# Recognition of a tryptophan-bearing strand in an FG-GAP protein

A tryptophan on a β-strand marks this site on the FG-GAP repeat-containing protein of *Profundicola chukchiensis*. A 77-residue minibinder lays its first strand alongside and its second helix over the neighbouring sheet. Every structure and every effect on binding described here is computed by a predictive model, not measured.

The target, possibly one domain of the protein: MILRFFLLTLFIFGINNLSAQTSLEAQNRILKQFNHLIPTSASFASWTMYEGDINGDKKKDYIFSYILSNKHNRSSHAGSGVILVTKGKSNKFSLLGHIPSSNKNIYAFNAFSKNILHLSEYDAASNYQKVKRQLKYQLKGGKFVRL

The starting binder: MRIRAYTSVRLGGNTYAVPVVERRRRRRRRRRRRPTSDYVVIDEREVIDLMRRRGVSSSLINAFRALNRPARRAARR

Folding the sequences together gives this model.
Amino acid sequence: MILRFFLLTLFIFGINNLSAQTSLEAQNRILKQFNHLIPTSASFASWTMYEGDINGDKKKDYIFSYILSNKHNRSSHAGSGVILVTKGKSNKFSLLGHIPSSNKNIYAFNAFSKNILHLSEYDAASNYQKVKRQLKYQLKGGKFVRL
Amino acid sequence: MRIRAYTSVRLGGNTYAVPVVERRRRRRRRRRRRPTSDYVVIDEREVIDLMRRRGVSSSLINAFRALNRPARRAARR
């Protein structure tokens, strides 16, 4: 009994570890592959990746939300953005869309359903603590179009 | 939509990952002698404490918190 419980615990624990490591490795690959999309004066400071079948095509898609810092002042943020990618061949990702911030507002993923991306926008008025507004984007022809 | 998310932050040459969804205790993993990735997995409170001690601005901390929120709603028609 104790041995079987112990083996079951190890099995569950091992499965969880592999999933966590795979997700973090995907984040690393996205950071490396798409570093050219951000200004050369900036670097990725914080990011989140969401996985799922976002457009209903049974492929794994990833929404990658990011916050930038200035390379010379890493204590504060320097913009944000959202990248939508799908798995391609040969350990590469295909870019389905990119929404960089045109100012220092923060765009955080809220939901994606029926080809519409919902973002929550935060700004300096609330010191980025309250949602300023919801933004909607539709994916058309490999680009996000604001609705 | 199924969401698996970690919110990561880069601090002082290290990268920390915070799970958005609670997982079973990660402390049993302390028996590992070396990390299996470039990421150090810790909880949100601990990484915010680190950011504050390193002089990270409240705006960047709040931006991180905004990214670390679970997605809460499906899109509406």

Each mutant is made from, and compared with, the incumbent, the best design so far. Replacements are always in the binder, and the residues they contact belong to the target.

## The second helix and its approach

The first mutant changes glycine 55 to serine, in a binder loop that grazes the target's Ser75. Predicted binding is essentially unchanged, so the starting design stays. Serine finds no lasting partner for its hydroxyl.

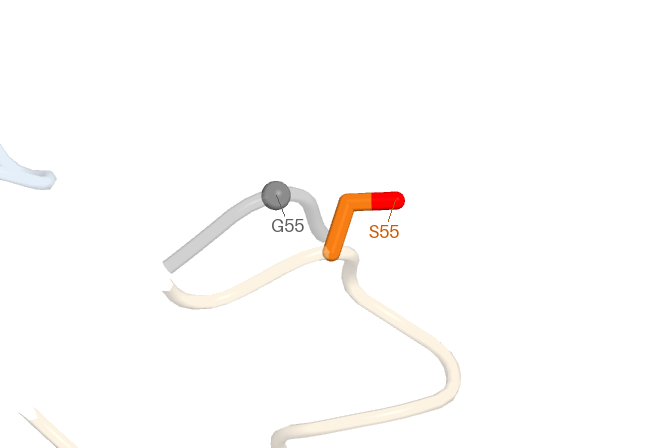
Glycine 55 to serine, with no target residue near enough to draw; in close-ups the old side chain is gray, the new one orange and target residues blue. Dashes in these pictures mark polar contacts in a single prediction; some don't hold up in repeat predictions, and the text doesn't count them.

Changing glycine 55 to alanine alters the same faint contact. This mutant, too, is predicted to bind about as well and is set aside. Alanine still only brushes Ser75, suggesting that the position is peripheral.

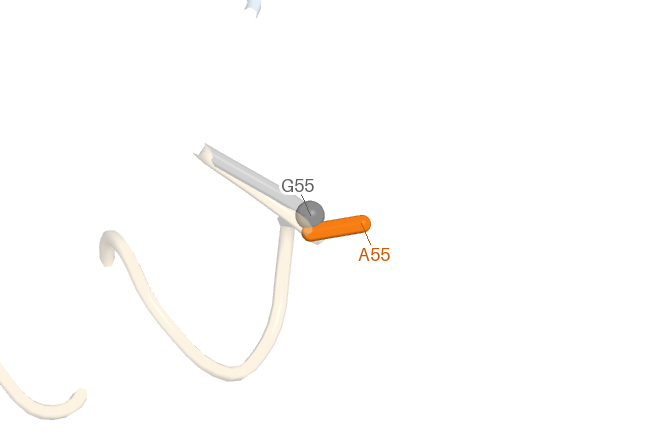
Glycine 55 to alanine, with no target residue in range.

Leucine 67 to methionine comes with alanine 75 to lysine, both in the second helix. The leucine lies against the target's Trp47, Ser65, Tyr66, Ile67 and Ala108, and its backbone hydrogen-bonds to Thr48; the alanine has no stable contact. The mutant is predicted to bind worse and is dropped. Methionine loses Ala108 and the Thr48 bond, while lysine engages nothing. Either replacement could be responsible.

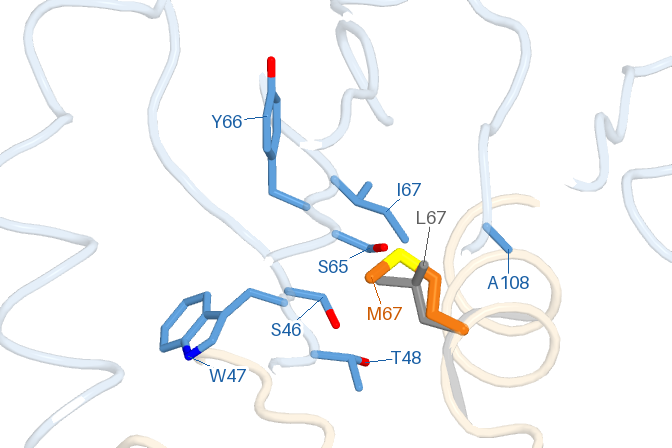
Leucine 67 to methionine among the target's Trp47, Ser65, Ile67 and Ala108.

The next mutant combines arginine 34 to valine, at a loop position without a steady partner, and serine 59 to tryptophan, where the serine rests on the target's Tyr128. It is predicted to bind better and becomes the incumbent. Valine meets Gln21 and Leu24. Tryptophan spreads across the target's Ile67, Ser75, Ser76, His77 and Tyr128 and hydrogen-bonds to the Ser75 backbone. Both plausibly help by burying more surface, the indole offering a broad face and a hydrogen-bond donor, but their shares cannot be separated.

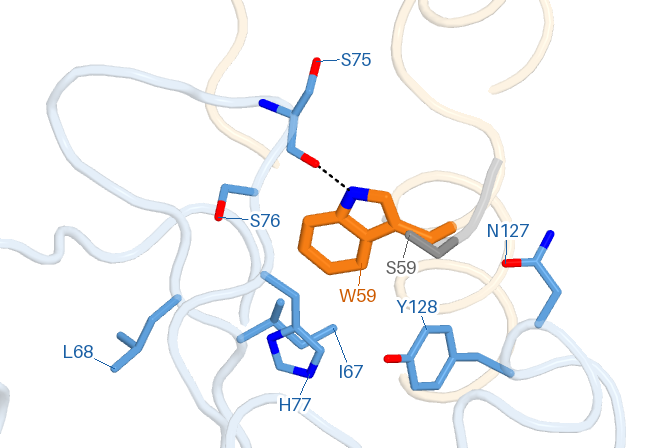
Serine 59 to tryptophan beside the target's Ile67, Ser75, His77 and Tyr128.

## The first strand and the sheet beside it

Isoleucine 3 to leucine is paired with arginine 10 to glutamate. The isoleucine touches the target's Tyr50 and Ile54; the arginine lies on Trp47 and bonds through its backbone to Ala45 and Arg74. No clear change in binding is predicted, and the incumbent stands. Leucine additionally reaches Gly52 and Phe109. Glutamate keeps the backbone bonds but trades Trp47 packing for a salt bridge with Arg74, perhaps an even exchange.

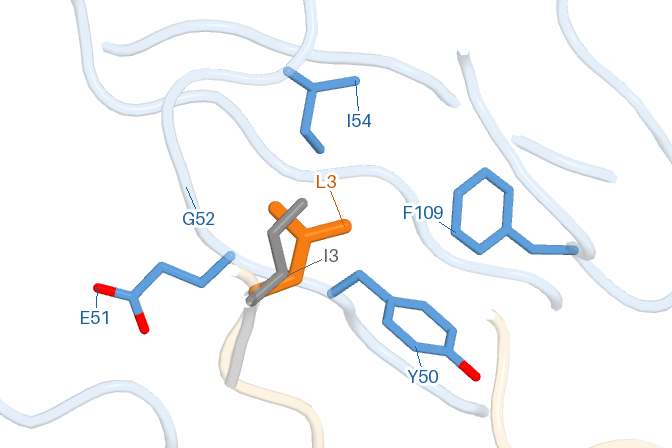
Isoleucine 3 to leucine near the target's Tyr50, Ile54 and Phe109.

Proline 35 to lysine alters a loop residue that skims the target's Gln21, while serine 58 to threonine alters one hydrogen-bonded to Asn127. The mutant is predicted to bind much as before and is not kept. Lysine has no regular partner and threonine merely grazes Asn127, so the lost bond seems to be worth little.

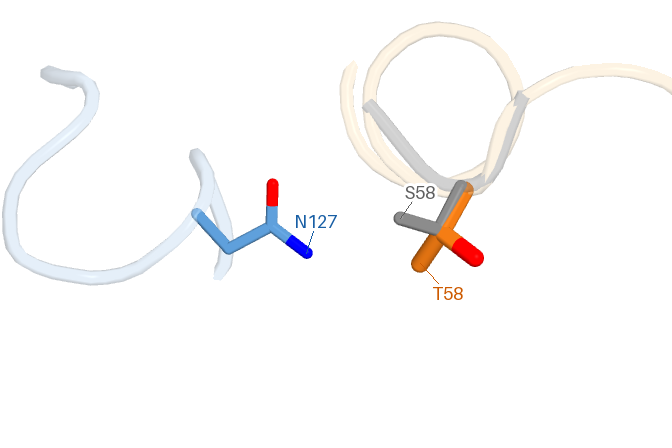
Serine 58 to threonine beside the target's Asn127.

Tryptophan 59 to asparagine accompanies leucine 67 to glutamine. The tryptophan covers the target's Ser75 to His77 loop, Ile67 and Tyr128; the leucine sits against Ser46, Trp47, Ser65, Ile67 and Ala108. This mutant is predicted to bind far worse and is discarded. Asparagine makes only glancing contacts, whereas glutamine still packs on Trp47 and Ile67 and hydrogen-bonds to Ser46 and the Ser65 backbone. Loss of the indole's broad coverage is the likelier cause, though the pair does not isolate it.

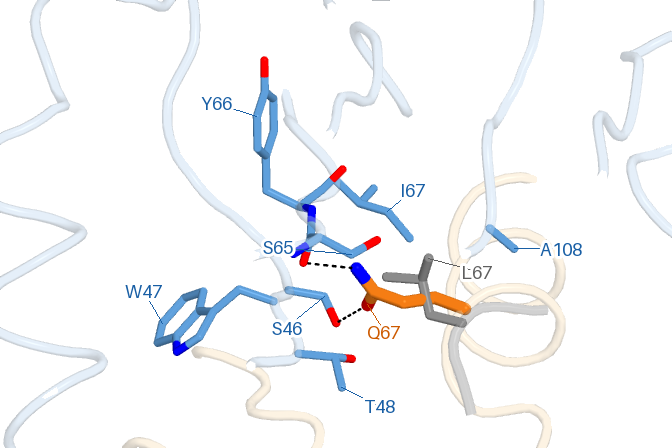
Leucine 67 to glutamine near the target's Ser46, Trp47, Ser65 and Ile67.

In the first strand, arginine 4 to leucine joins serine 8 to lysine. The arginine hydrogen-bonds to the target's Ser19 and pairs its backbone with Glu51. The serine bonds to Gln27 and, by its backbone, to Ser46 and Trp47. Predicted binding holds level, leaving the incumbent in place. Leucine loses steady contact, while lysine preserves its backbone bonds, lies along Gln27 and hydrogen-bonds to Asn28. At position 8 the main chain probably matters most.

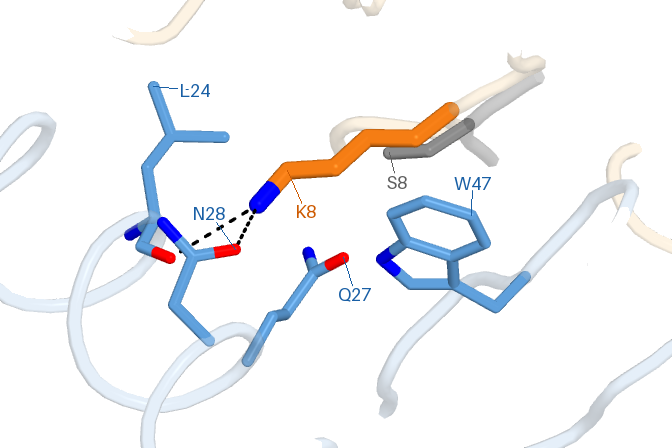
Serine 8 to lysine near the target's Gln27, Asn28 and Trp47.

## The target's helix and the margins of the site

Tyrosine 39 to phenylalanine removes a hydroxyl from the binder's third strand. The tyrosine packs against the target's Leu24, Gln27 and Asn28 and hydrogen-bonds to both amides. The mutant is predicted to bind equally well and is not adopted. Phenylalanine retains the packing without the bonds, which may be little better than those the amides can make with water.

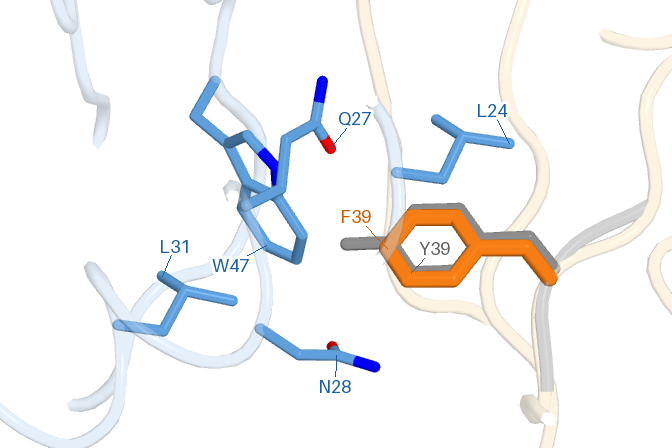
Tyrosine 39 to phenylalanine against the target's Leu24, Gln27 and Asn28.

Arginine 72 to alanine shortens a second-helix residue whose backbone bonds to that of the target's Asn110. The prediction scarcely moves, and the arginine stays. Alanine has no persistent contact, implying that this bond is dispensable.

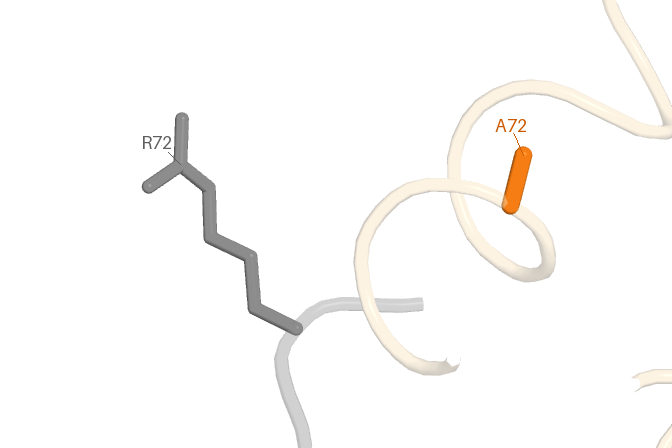
Arginine 72 to alanine, with the old binder laid onto the new pose and no target residue in range.

Arginine 10 to alanine is combined with arginine 73 to lysine. The former touches the target's Trp47 and makes backbone bonds to Ala45 and Arg74; the latter brushes Asn110 and Ala111. Binding is predicted to be similar, so neither is retained. Lysine settles on Ala111, and alanine keeps the arginine's contacts. Together with the glutamate mutant, this suggests that position 10 works chiefly through its backbone.

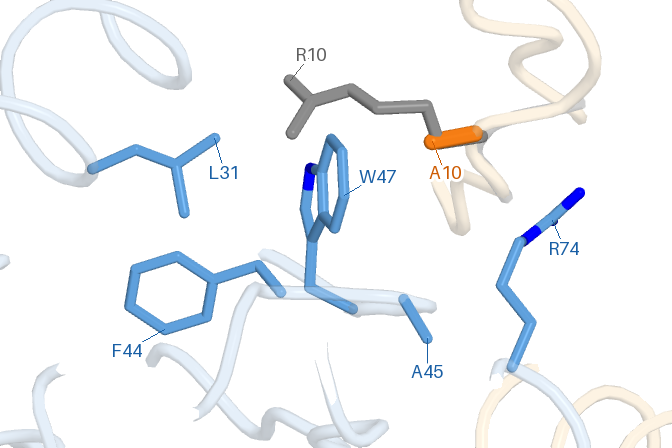
Arginine 10 to alanine near the target's Ala45, Trp47 and Arg74.

Isoleucine 3 to leucine now appears with leucine 67 to glutamine, at the contacts with the target's Tyr50 and Ile54 and with its Trp47 and Ile67, respectively. The mutant is predicted to bind no better or worse, and the incumbent remains. Leucine adds Phe109; glutamine keeps Trp47 and Ile67 and bonds to Ser46. This tolerance points to replacement of the binder's Trp59 as the main cause of the earlier large loss. Glutamine also gives up Ala108 and the Thr48 bond, so those losses alone do not explain the methionine mutant.

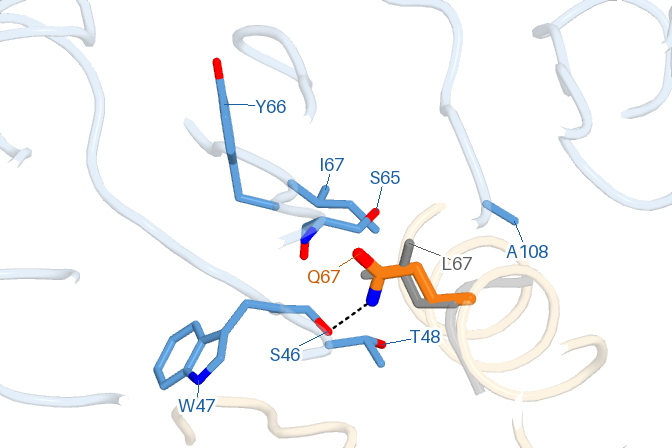
Leucine 67 to glutamine beside the target's Ser46, Trp47 and Ile67.

Tyrosine 39 to phenylalanine, on the target's Leu24, Gln27 and Asn28, returns with arginine 76 to alanine, where the arginine just reaches Ser113. Predicted binding is again unaltered, and both are set aside. The ring packs as before and alanine makes no steady contact, so neither hydroxyl nor guanidinium appears necessary.

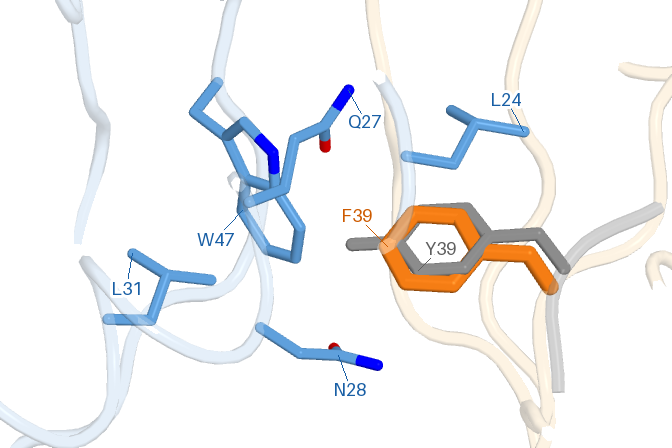
Tyrosine 39 to phenylalanine with the target's Leu24, Gln27, Asn28 and Trp47.

Tyrosine 6 to phenylalanine comes with arginine 76 to lysine. The tyrosine rests on the target's Leu24 and pairs its backbone with Met49; the arginine grazes Ser113. The mutant is predicted to bind comparably and goes no further. Phenylalanine keeps those contacts and adds Ala20, Ser23 and a backbone bond to Gln27, while lysine stays unengaged. Either ring apparently covers Leu24 adequately.

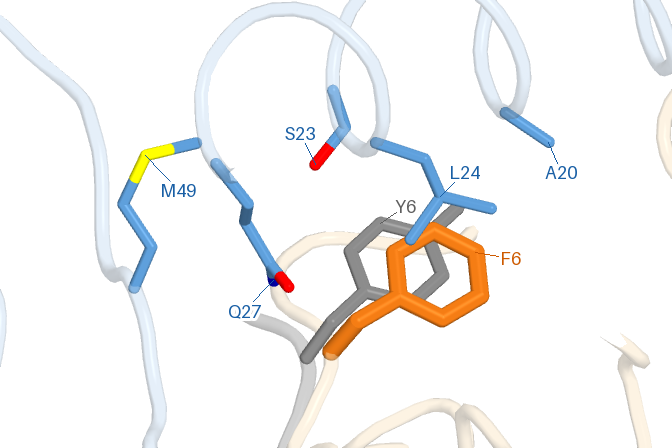
Tyrosine 6 to phenylalanine near the target's Ala20, Ser23, Leu24 and Met49.

## The second helix across the aromatic surface

Alanine 63 to glycine is paired with alanine 74 to valine. The first alanine touches the target's Ile67 and Ile106, the second Phe109. The mutant is predicted to bind better and takes over as incumbent. Glycine retains only faint contacts, valine spans Ile54 and Phe109, and the binder's Ala75 now packs on Ser113 and bonds to the Phe112 backbone. Valine may fill the hydrophobic patch more fully, or glycine may let the helix settle differently; neither is tested alone.

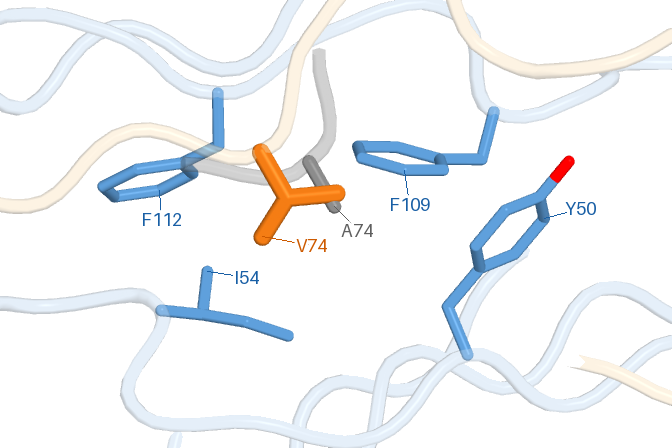
Alanine 74 to valine near the target's Tyr50, Ile54 and Phe109.

Leucine 60 to phenylalanine and alanine 66 to phenylalanine enlarge residues resting on the target's Ile67 and Tyr122, respectively. Binding is predicted to be far worse, and the mutant is rejected. The ring at 60 adds Ala45, Ser69, Ser75 and Ser76; that at 66 adds Ala108 and Tyr128. Meanwhile the binder's first strand loses contacts with Ser46 and Tyr50. The extra bulk may wedge the binder out of position, though which ring would do so is unclear.

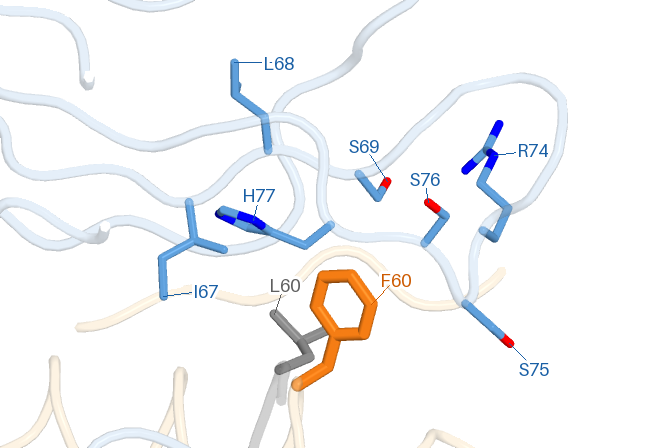
Leucine 60 to phenylalanine near the target's Ile67, Ser69, Ser75 and Ser76.

Proline 70 to glutamine changes a helical residue that only skims the target's Tyr50. This mutant is predicted to bind better and is the new incumbent. Glutamine packs on Ala108 and Tyr122 and hydrogen-bonds to Ser120, Tyr122 and the Phe109 backbone. Proline lacks the amide hydrogen a regular helix needs, so its removal may itself account for the gain, whatever the new bonds add.

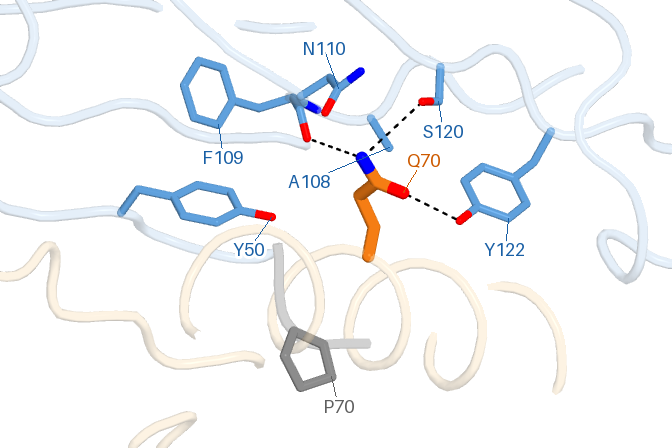
Proline 70 to glutamine near the target's Ala108, Phe109, Ser120 and Tyr122, with the old binder laid onto the new pose.

Isoleucine 3 to valine trims the contact with the target's Tyr50 and Ile54, and arginine 73 to valine replaces a hydrogen-bond partner of Tyr122. No appreciable difference is predicted, and the incumbent is kept. Valine 3 touches only lightly and valine 73 has no steady partner, suggesting that neither original contact is essential.

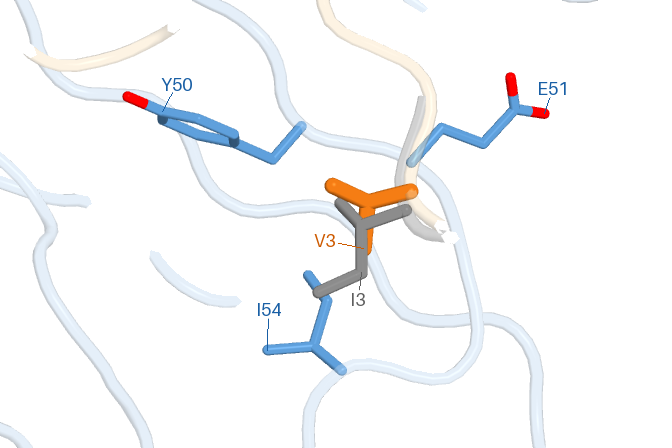
Isoleucine 3 to valine beside the target's Tyr50, Glu51 and Ile54.

Isoleucine 48 to valine, in the binder's first helix and without target contacts, accompanies glutamine 70 to alanine, which removes the amide bonded to the target's Phe109, Ser120 and Tyr122. The mutant is predicted to bind about the same and is not carried forward. Valine remains out of contact, and alanine keeps only the packing on Tyr122. The earlier gain therefore probably owes more to removing proline than to glutamine's hydrogen bonds.

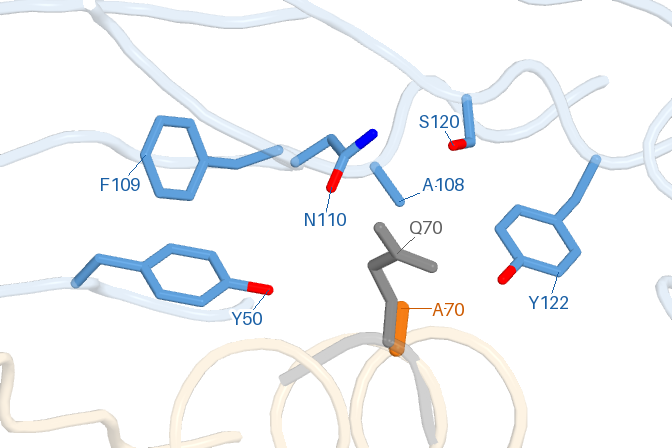
Glutamine 70 to alanine near the target's Phe109, Ser120 and Tyr122.

## The interface as a whole

The best design carries Val34, Trp59, Gly63, Gln70 and Val74. It is predicted to bind far better than the starting binder, with a confidently modelled interface.

Its sequence: MRIRAYTSVRLGGNTYAVPVVERRRRRRRRRRRVPTSDYVVIDEREVIDLMRRRGVSSWLINGFRALNRQARRVARR

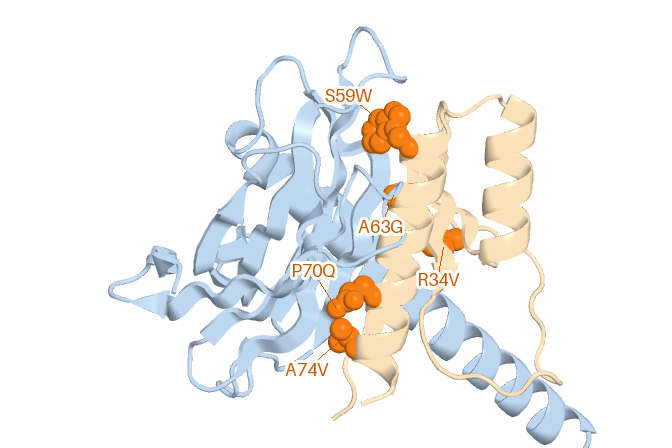
The final complex, with the target pale blue, the binder pale orange and side chains that differ from the start as orange spheres.

The predictions favor a binder strand paired with the target from Ala45 to Glu51, with latitude in the side chains at binder positions 4, 8 and 10. Aromatic rings at 6 and 39 cover the target's Leu24, apparently without needing hydroxyls, and valine at 34 sits against Gln21.

Along the binder's second helix, they favor tryptophan at 59 on the target's Ser75 to His77 loop, leucine or glutamine at 67 against Trp47, glutamine or alanine at 70 by Tyr122, and glycine at 63 together with valine at 74, the latter on Phe109. They argue against proline at 70, a small polar residue at 59, paired phenylalanines at 60 and 66, and methionine at 67 combined with lysine at 75. Well-fitted packing and a regular helix appear to count for more than additional hydrogen bonds at the rim.